The binder covered a mostly helical surface near the C-terminus of a phage gp6-like head-tail connector protein. A tryptophan, a leucine and a valine formed a nonpolar strip there, bordered by arginines and a few acidic residues, with an isoleucine from another helix alongside.

Target sequence: MAYTEETVLGIVKARLNRLAFDTSLDDYLGKRIEAADAELARIGIKLIAGNVDDEVLLADYVVWRYQNRDKNTGMPEWLRRARRERWLKERVQNDT

Starting sequence of the 69-residue minibinder: SMENTPFGKLLKQLIMKLMEKHGVPKSIQEKVLKEVMKFGEENLDKPPNEVFQQMIDLVKSLKKKYLNQ

A model of the two together, with the target as the first chain:
Amino acid sequence: MAYTEETVLGIVKARLNRLAFDTSLDDYLGKRIEAADAELARIGIKLIAGNVDDEVLLADYVVWRYQNRDKNTGMPEWLRRARRERWLKERVQNDT
Amino acid sequence: SMENTPFGKLLKQLIMKLMEKHGVPKSIQEKVLKEVMKFGEENLDKPPNEVFQQMIDLVKSLKKKYLNQ
């Protein structure tokens, strides 16, 4: 598993001001998390389950997509840079 | 300008590996590195794997360009 779903879901819900016991969006957000993980895998990023930086990156991705779900807005520069740095780390470490 | 940032250091390491893999002579590596670093910095908004392929193509093109001078 490329991430710990309950941990990432918890971060996403906290960022969206949702209480832990409010499960009304859990199925939807879970699918968004799965889709974001698959998108990152397609560009060459294999997240490490239990790695805090990776799970925060995934949560940030999902929060951005959720908060902008009704808009045609581009990805923020800070998030594009975080993704690219993680991608570069993957390439440097795994292609040596 | 980003050469000393974490991003720049990782990018430099990747380009150095690409130059070695594609046989870029040491005599032109500094010139090739400078141009490919600039390309990477200018394309932060694009998907990384597309930029990576374009970086490979650029390294090959610059190798040919500078060896023909």
């Amino acid at each position: 598993m490329a991430y710990t779903e309950e941990t990432v879901l918890g971060i996403v819900k906290a960022r969206l001001n949702r209480l832990a016991f409010d499960t009304s969006l859990d199925d939807y957000l879970g699918k968004r998390i799965e889709a974001a993980d698959a998108e990152l895998a397609r560009i060459g990023i294999k997240l490490i389950a239990g790695n805090v930086d990776d799970e925060v990156l995934l949560a940030d991705y999902v929060v951005w997509r959720y908060q902008n779900r009704d808009k045609n807005t581009g990805m923020p520069e800070w998030l594009r840079r975080a993704r690219r740095e993680r991608w570069l780390k993957e390439r440097v470490q795994n292609d040596t | 300008s980003m050469e000393n940032t974490p991003f720049g250091k990782l990018l430099k390491q990747l380009i150095m590996k690409l130059m070695e893999k594609h046989g870029v002579p040491k005599s032109i590596q500094e010139k090739v590195l400078k141009e490919v670093m600039k390309f990477g910095e200018e394309n932060l908004d694009k998907p990384p794997n597309e930029v990576f392929q374009q970086m490979i193509d650029l390294v090959k093109s610059l190798k040919k360009k500078y060896l023909n001078q």

All structures and outcomes here were predicted by a model, and none was measured. At the start, the binder's first helix lay along target R84 to V92, while the loop after its second helix and the beginning of its third faced target I43, R80, R84 and W87. Each candidate was compared with the parent sequence, meaning the best design up to that point. All mutations are in the binder.

L10A weakened predicted binding. In the first helix, binder L10 had rested against target L88, K89 and V92, and with alanine the model could not place the binder reliably. A methyl group probably left too much of that nonpolar strip uncovered.

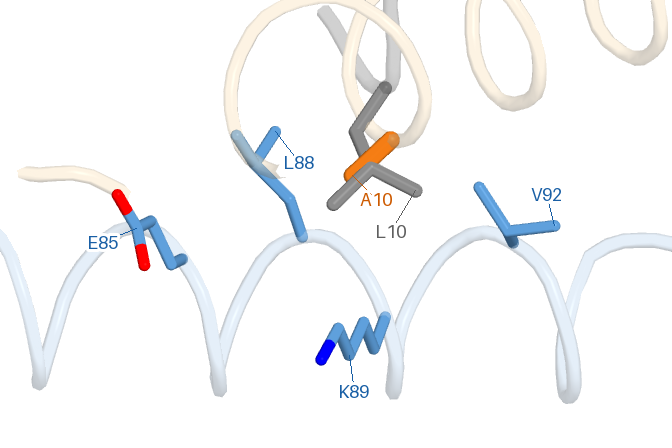
Binder mutation L10A near target E85, L88, K89 and V92, with the old side chain in gray, the new one in orange and target residues in blue. The close-ups each come from a single predicted structure, whose polar contacts are dashed; a bond that most other predictions lack is treated as absent in the text.

With D45E, predicted binding was about the same. The binder's loop residue lay against target R80 as either aspartate or glutamate, so the extra methylene preserved both charge and partner. New contacts from binder L14 to target L88 and from binder L44 to target R81 brought no clear benefit.

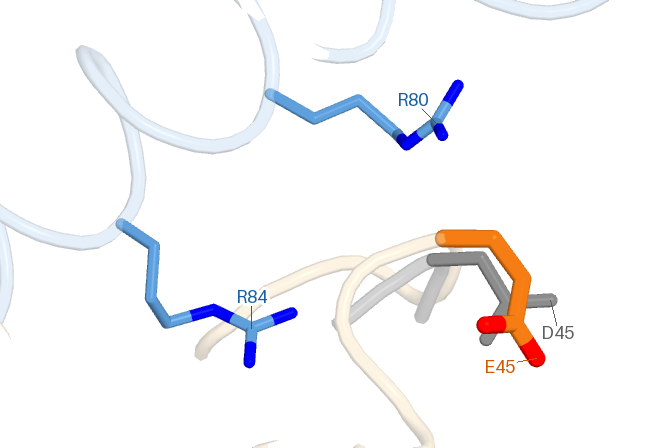
D45E on the binder, shown with target R80 and R84.

The next candidate combined K17F and N49E, and its predicted binding was weaker. Binder K17, in the first helix, had hydrogen-bonded to the backbone of target V92 and touched target T96, while binder N49, in the third, had leaned on target I43. No dependable complex emerged. Phenylalanine cannot supply that hydrogen bond, and glutamate puts a charge beside a nonpolar residue, so either could have been responsible.

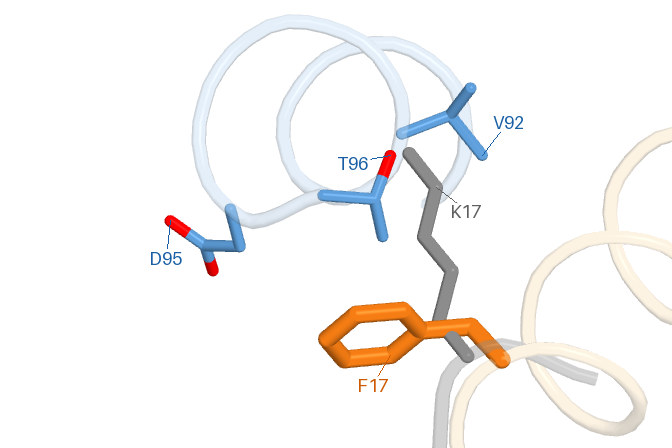
K17F on the binder, shown with target V92, D95 and T96.

N43L left predicted binding essentially unchanged. This residue at the end of the binder's second helix hydrogen-bonded to target R84 through its backbone, which leucine did equally well. The side chain apparently mattered little.

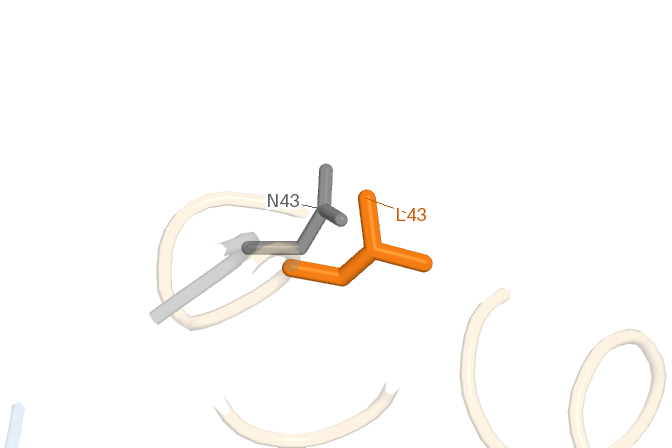
N43L on the binder, with no target residue close enough to be drawn.

L44Q also made no real difference to predicted binding. In the binder's loop, glutamine kept the leucine's backbone hydrogen bond and packing with target R84, and added another hydrogen bond to it. An exposed hydrogen bond often gains little, because water already satisfies both partners.

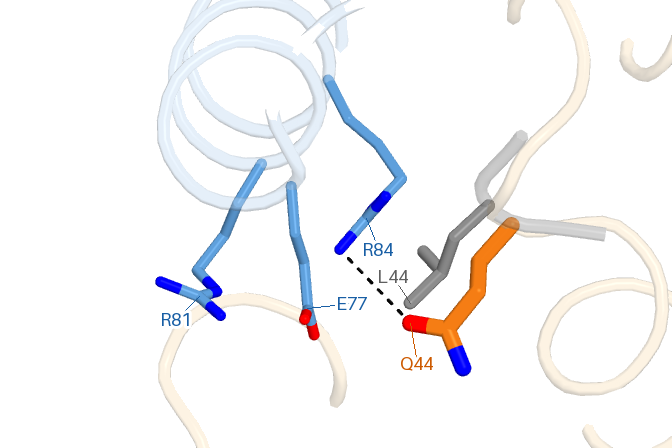
L44Q on the binder, shown with target E77, R81 and R84.

Predicted binding held level with V51Y. Valine in the binder's third helix only grazed target R84, and the larger tyrosine did no more, suggesting that this position was poorly placed to add packing.

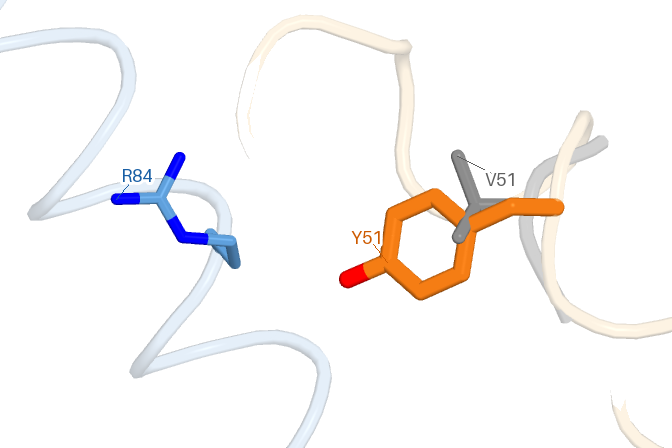
V51Y on the binder, shown with target R84.

F7K gave weaker predicted binding. The ring of binder F7, early in the first helix, had sat against target R84, E85 and L88, and the lysine version had no convincing bound arrangement. Lysine might have paired with the glutamate, but it lacked a broad nonpolar face and brought positive charge toward the arginine, which plausibly cost more.

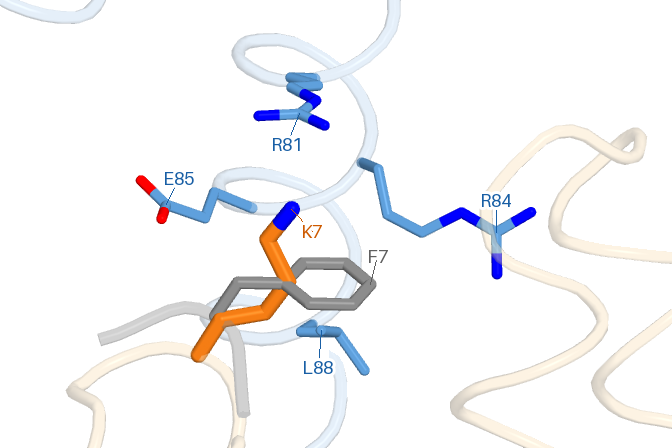
F7K on the binder, shown with target R81, R84, E85 and L88.

For Q13W, binding was predicted to be weaker. Binder Q13 had touched target V92 from the first helix, and with tryptophan the binder's position became uncertain. A large ring may have been hard to accommodate there, although the contacts did not establish a cause.

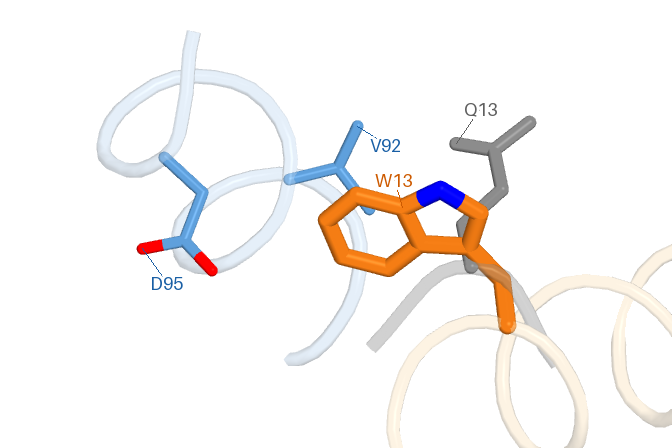
Q13W on the binder, shown with target V92 and D95.

Together, L14V and K17V weakened predicted binding. Binder L14 had reached target W87, and binder K17 had engaged target V92 and T96. The model found no trustworthy placement for this candidate. Valine is shorter than both and less favorable in a helix, so lost reach or a less stable first helix could explain it, with neither mutation singled out.

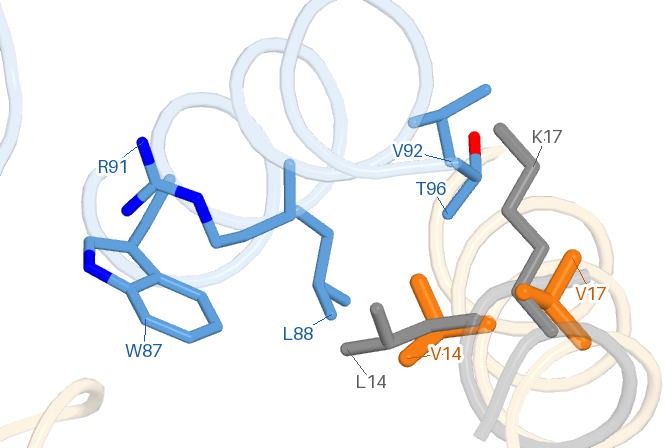
L14V and K17V on the binder, shown with target W87, L88, R91, V92 and T96.

F52K strengthened predicted binding. Phenylalanine in the binder's third helix had packed against target W87. Lysine kept that contact, as its long hydrocarbon stem allows, and added a salt bridge to target D95, while binder L44 picked up target R81. The salt bridge seemed to outweigh having a positive charge near target R91. This candidate became the parent sequence.

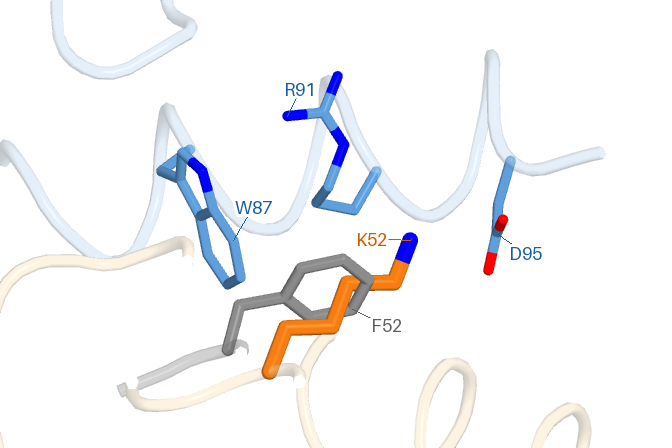
F52K on the binder, shown with target W87, R91 and D95.

L11I made predicted binding much weaker. Binder L11 had packed against target L88 from the first helix, and isoleucine left the complex without a reliable structure. The two side chains are equal in size and similarly nonpolar, so shape was the likely issue. Isoleucine branches next to the backbone, which could have upset the fit against the target or within the binder.

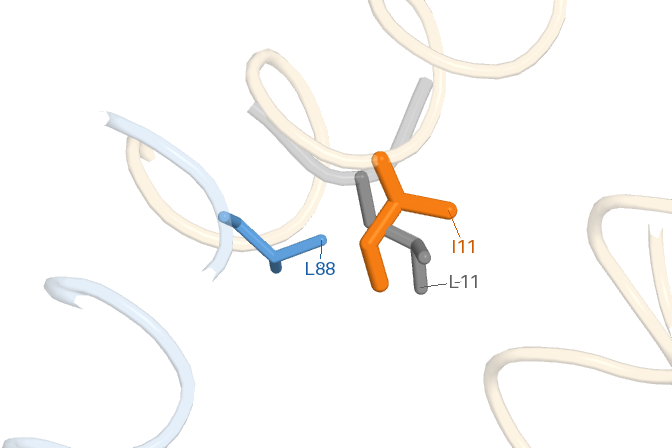
L11I on the binder, shown with target L88.

P48S produced much stronger predicted binding. Proline in the binder's loop had pressed on target I43 and W87, whereas serine hardly reached either. The gains appeared elsewhere: binder L44 met target W87, binder L14 met target R91, and binder D45 formed a salt bridge with target R84. Binder F7 lost contact with target R81 and E85, and binder N43 lost its backbone bond to target R84. Replacing the rigid ring with a small residue probably let the loop settle differently. P48S joined F52K in the parent sequence.

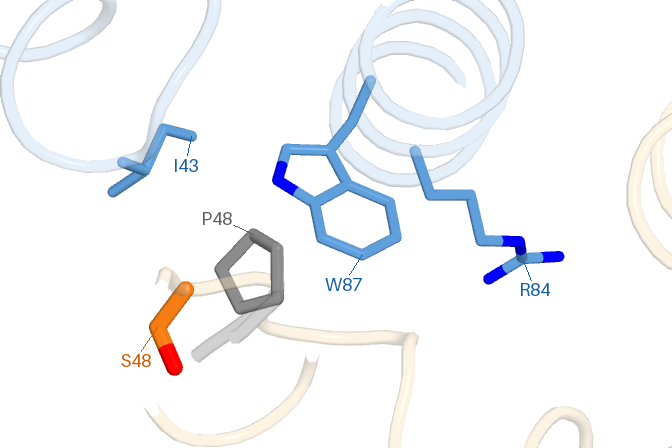
P48S on the binder, shown with target I43, R84 and W87.

Pairing K46N with N49L led to stronger predicted binding. In the loop, binder K46 had only brushed target R83, and asparagine hydrogen-bonded to it while removing a positive charge from an arginine-rich area. Binder N49, which in this parent sequence hydrogen-bonded to the backbone of target R42, gave way to a leucine lying against target I43 and G44. Both changes made chemical sense, but their shares could not be separated. Both were carried forward.

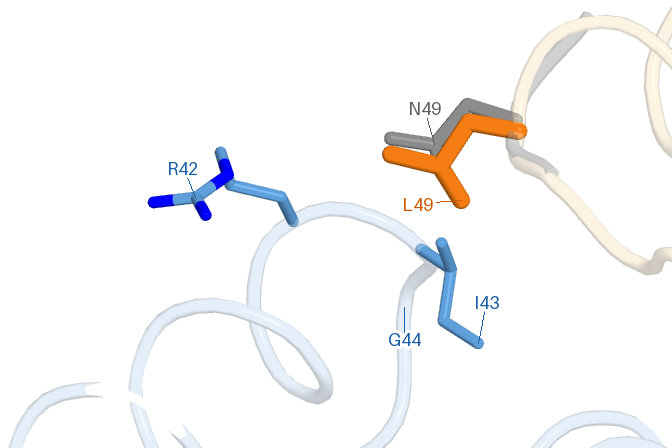
N49L on the binder, shown with target R42, I43 and G44.

P6I had no appreciable effect on predicted binding. Near the start of the binder's first helix, isoleucine packed against target E85, which proline had scarcely reached. Extra nonpolar contact with a charged residue at the rim seemed to be worth little.

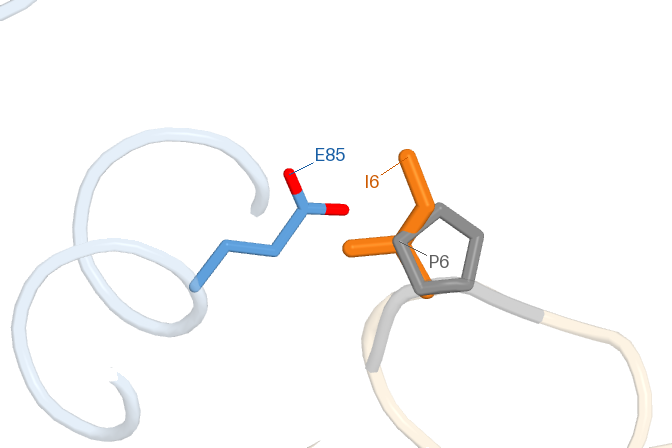
P6I on the binder, shown with target E85.

With P47V and S48Y, predicted binding became much weaker. Valine kept the contacts of binder P47 with target R84 and W87, and tyrosine packed against target I43, which serine had only skimmed. However, binder N46 and the backbone of binder D45 lost their hydrogen bonds to target R83, and binder K17 came off target V92. Binder L44 gained contact with target R84. Bulk at binder position 48, loss of the proline's constraint, or both may have displaced the loop.

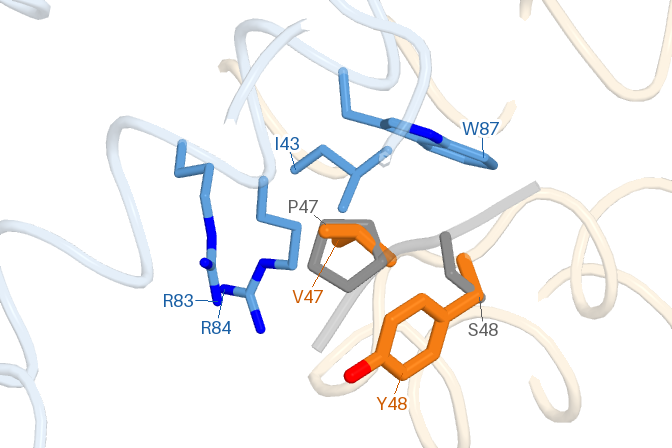
P47V and S48Y on the binder, shown with target I43, R83, R84 and W87.

A candidate carrying P6K and N46D roughly matched the parent sequence in predicted binding. Lysine lay against target E85, which binder P6 had just grazed, and aspartate turned the hydrogen bond from binder N46 to target R83 into a salt bridge. Unless the two effects cancelled, a neutral partner served that arginine about as well as an acidic one.

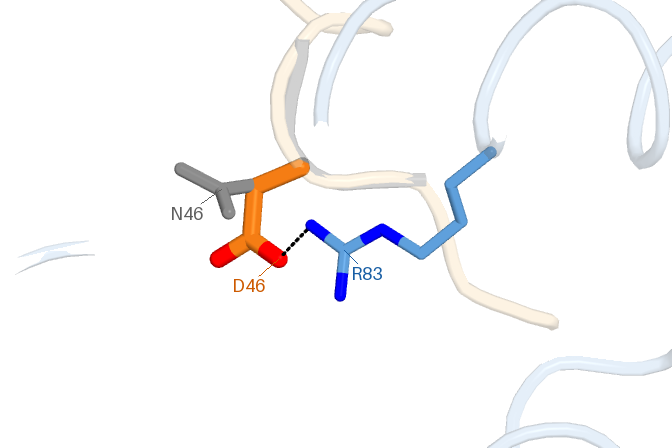
N46D on the binder, shown with target R83.

N46K and S48P restored the starting residues at both loop positions, and predicted binding was much weaker. Lysine gave up the hydrogen bond to target R83 for a backbone bond to target R84, and proline again sat on target I43 and W87. Binder F7 regained target E85, but binder L44 left target W87 and L88, and binder D45 lost its packing on target R80. This agreed with the earlier effect of P48S alone, though the lysine may also have contributed.

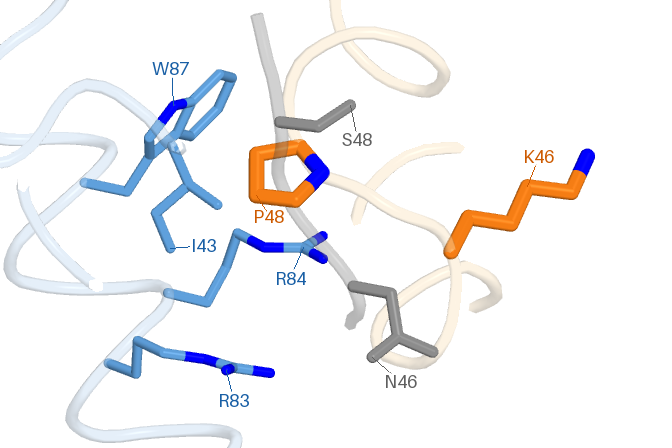
S48P and N46K on the binder, shown with target I43, R83, R84 and W87.

Q13S with K21Y left predicted binding about where it was. In the first helix, serine still touched target V92 as binder Q13 had, while tyrosine lost the packing and backbone hydrogen bond that binder K21 had made with target T96. Binder K17 shifted from target V92 to a hydrogen bond with the backbone of target D95, which may have compensated. The parent sequence was retained.

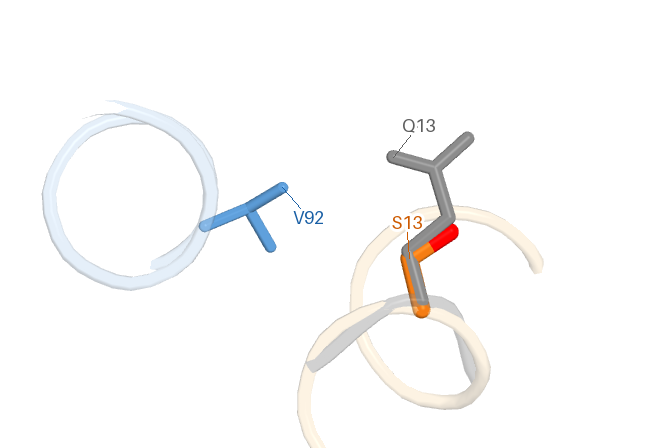
Q13S on the binder, shown with target V92.

The best design overall carried K46N, P48S, N49L and F52K. Its predicted binding was much stronger than that of the starting sequence, and its interface was modelled with confidence.

Final sequence: SMENTPFGKLLKQLIMKLMEKHGVPKSIQEKVLKEVMKFGEENLDNPSLEVKQQMIDLVKSLKKKYLNQ

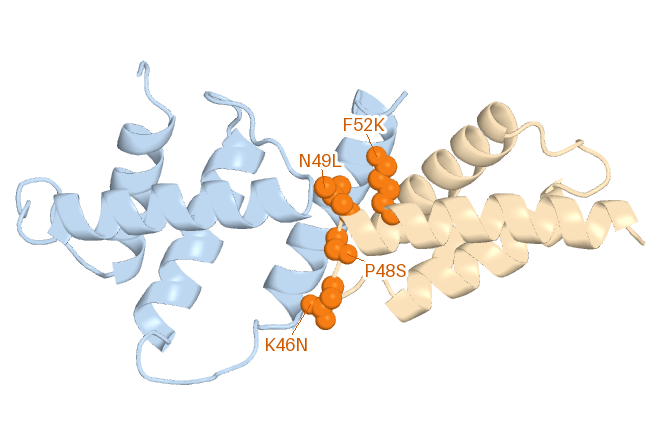
The whole final complex, with the target in pale blue, the binder in pale orange and the side chains that differ from the start as orange spheres.

For this target, the predictions favored a nonpolar helix face centered on target L88, with phenylalanine at binder position 7 and leucines at 10 and 11. Adding charge at 7, shortening 10 or moving the branch at 11 each weakened predicted binding. Binder L14 and K17 also looked worth keeping, though they were only changed in pairs, and binder position 13 appeared to accept a small or flexible side chain but not tryptophan.

In the binder's loop, the predictions favored a small serine at 48, with L44 and P47 against target W87, an acid at 45 facing target R80 and R84, and asparagine or aspartate at 46 for target R83. In the third helix, the best design placed leucine at 49 against target I43 and lysine at 52 across target W87 to D95. Changes at binder positions 6, 43 and 51 offered no clear gain. The main things to avoid were disturbing the first helix's nonpolar face and putting proline, or probably any bulky residue, at binder position 48.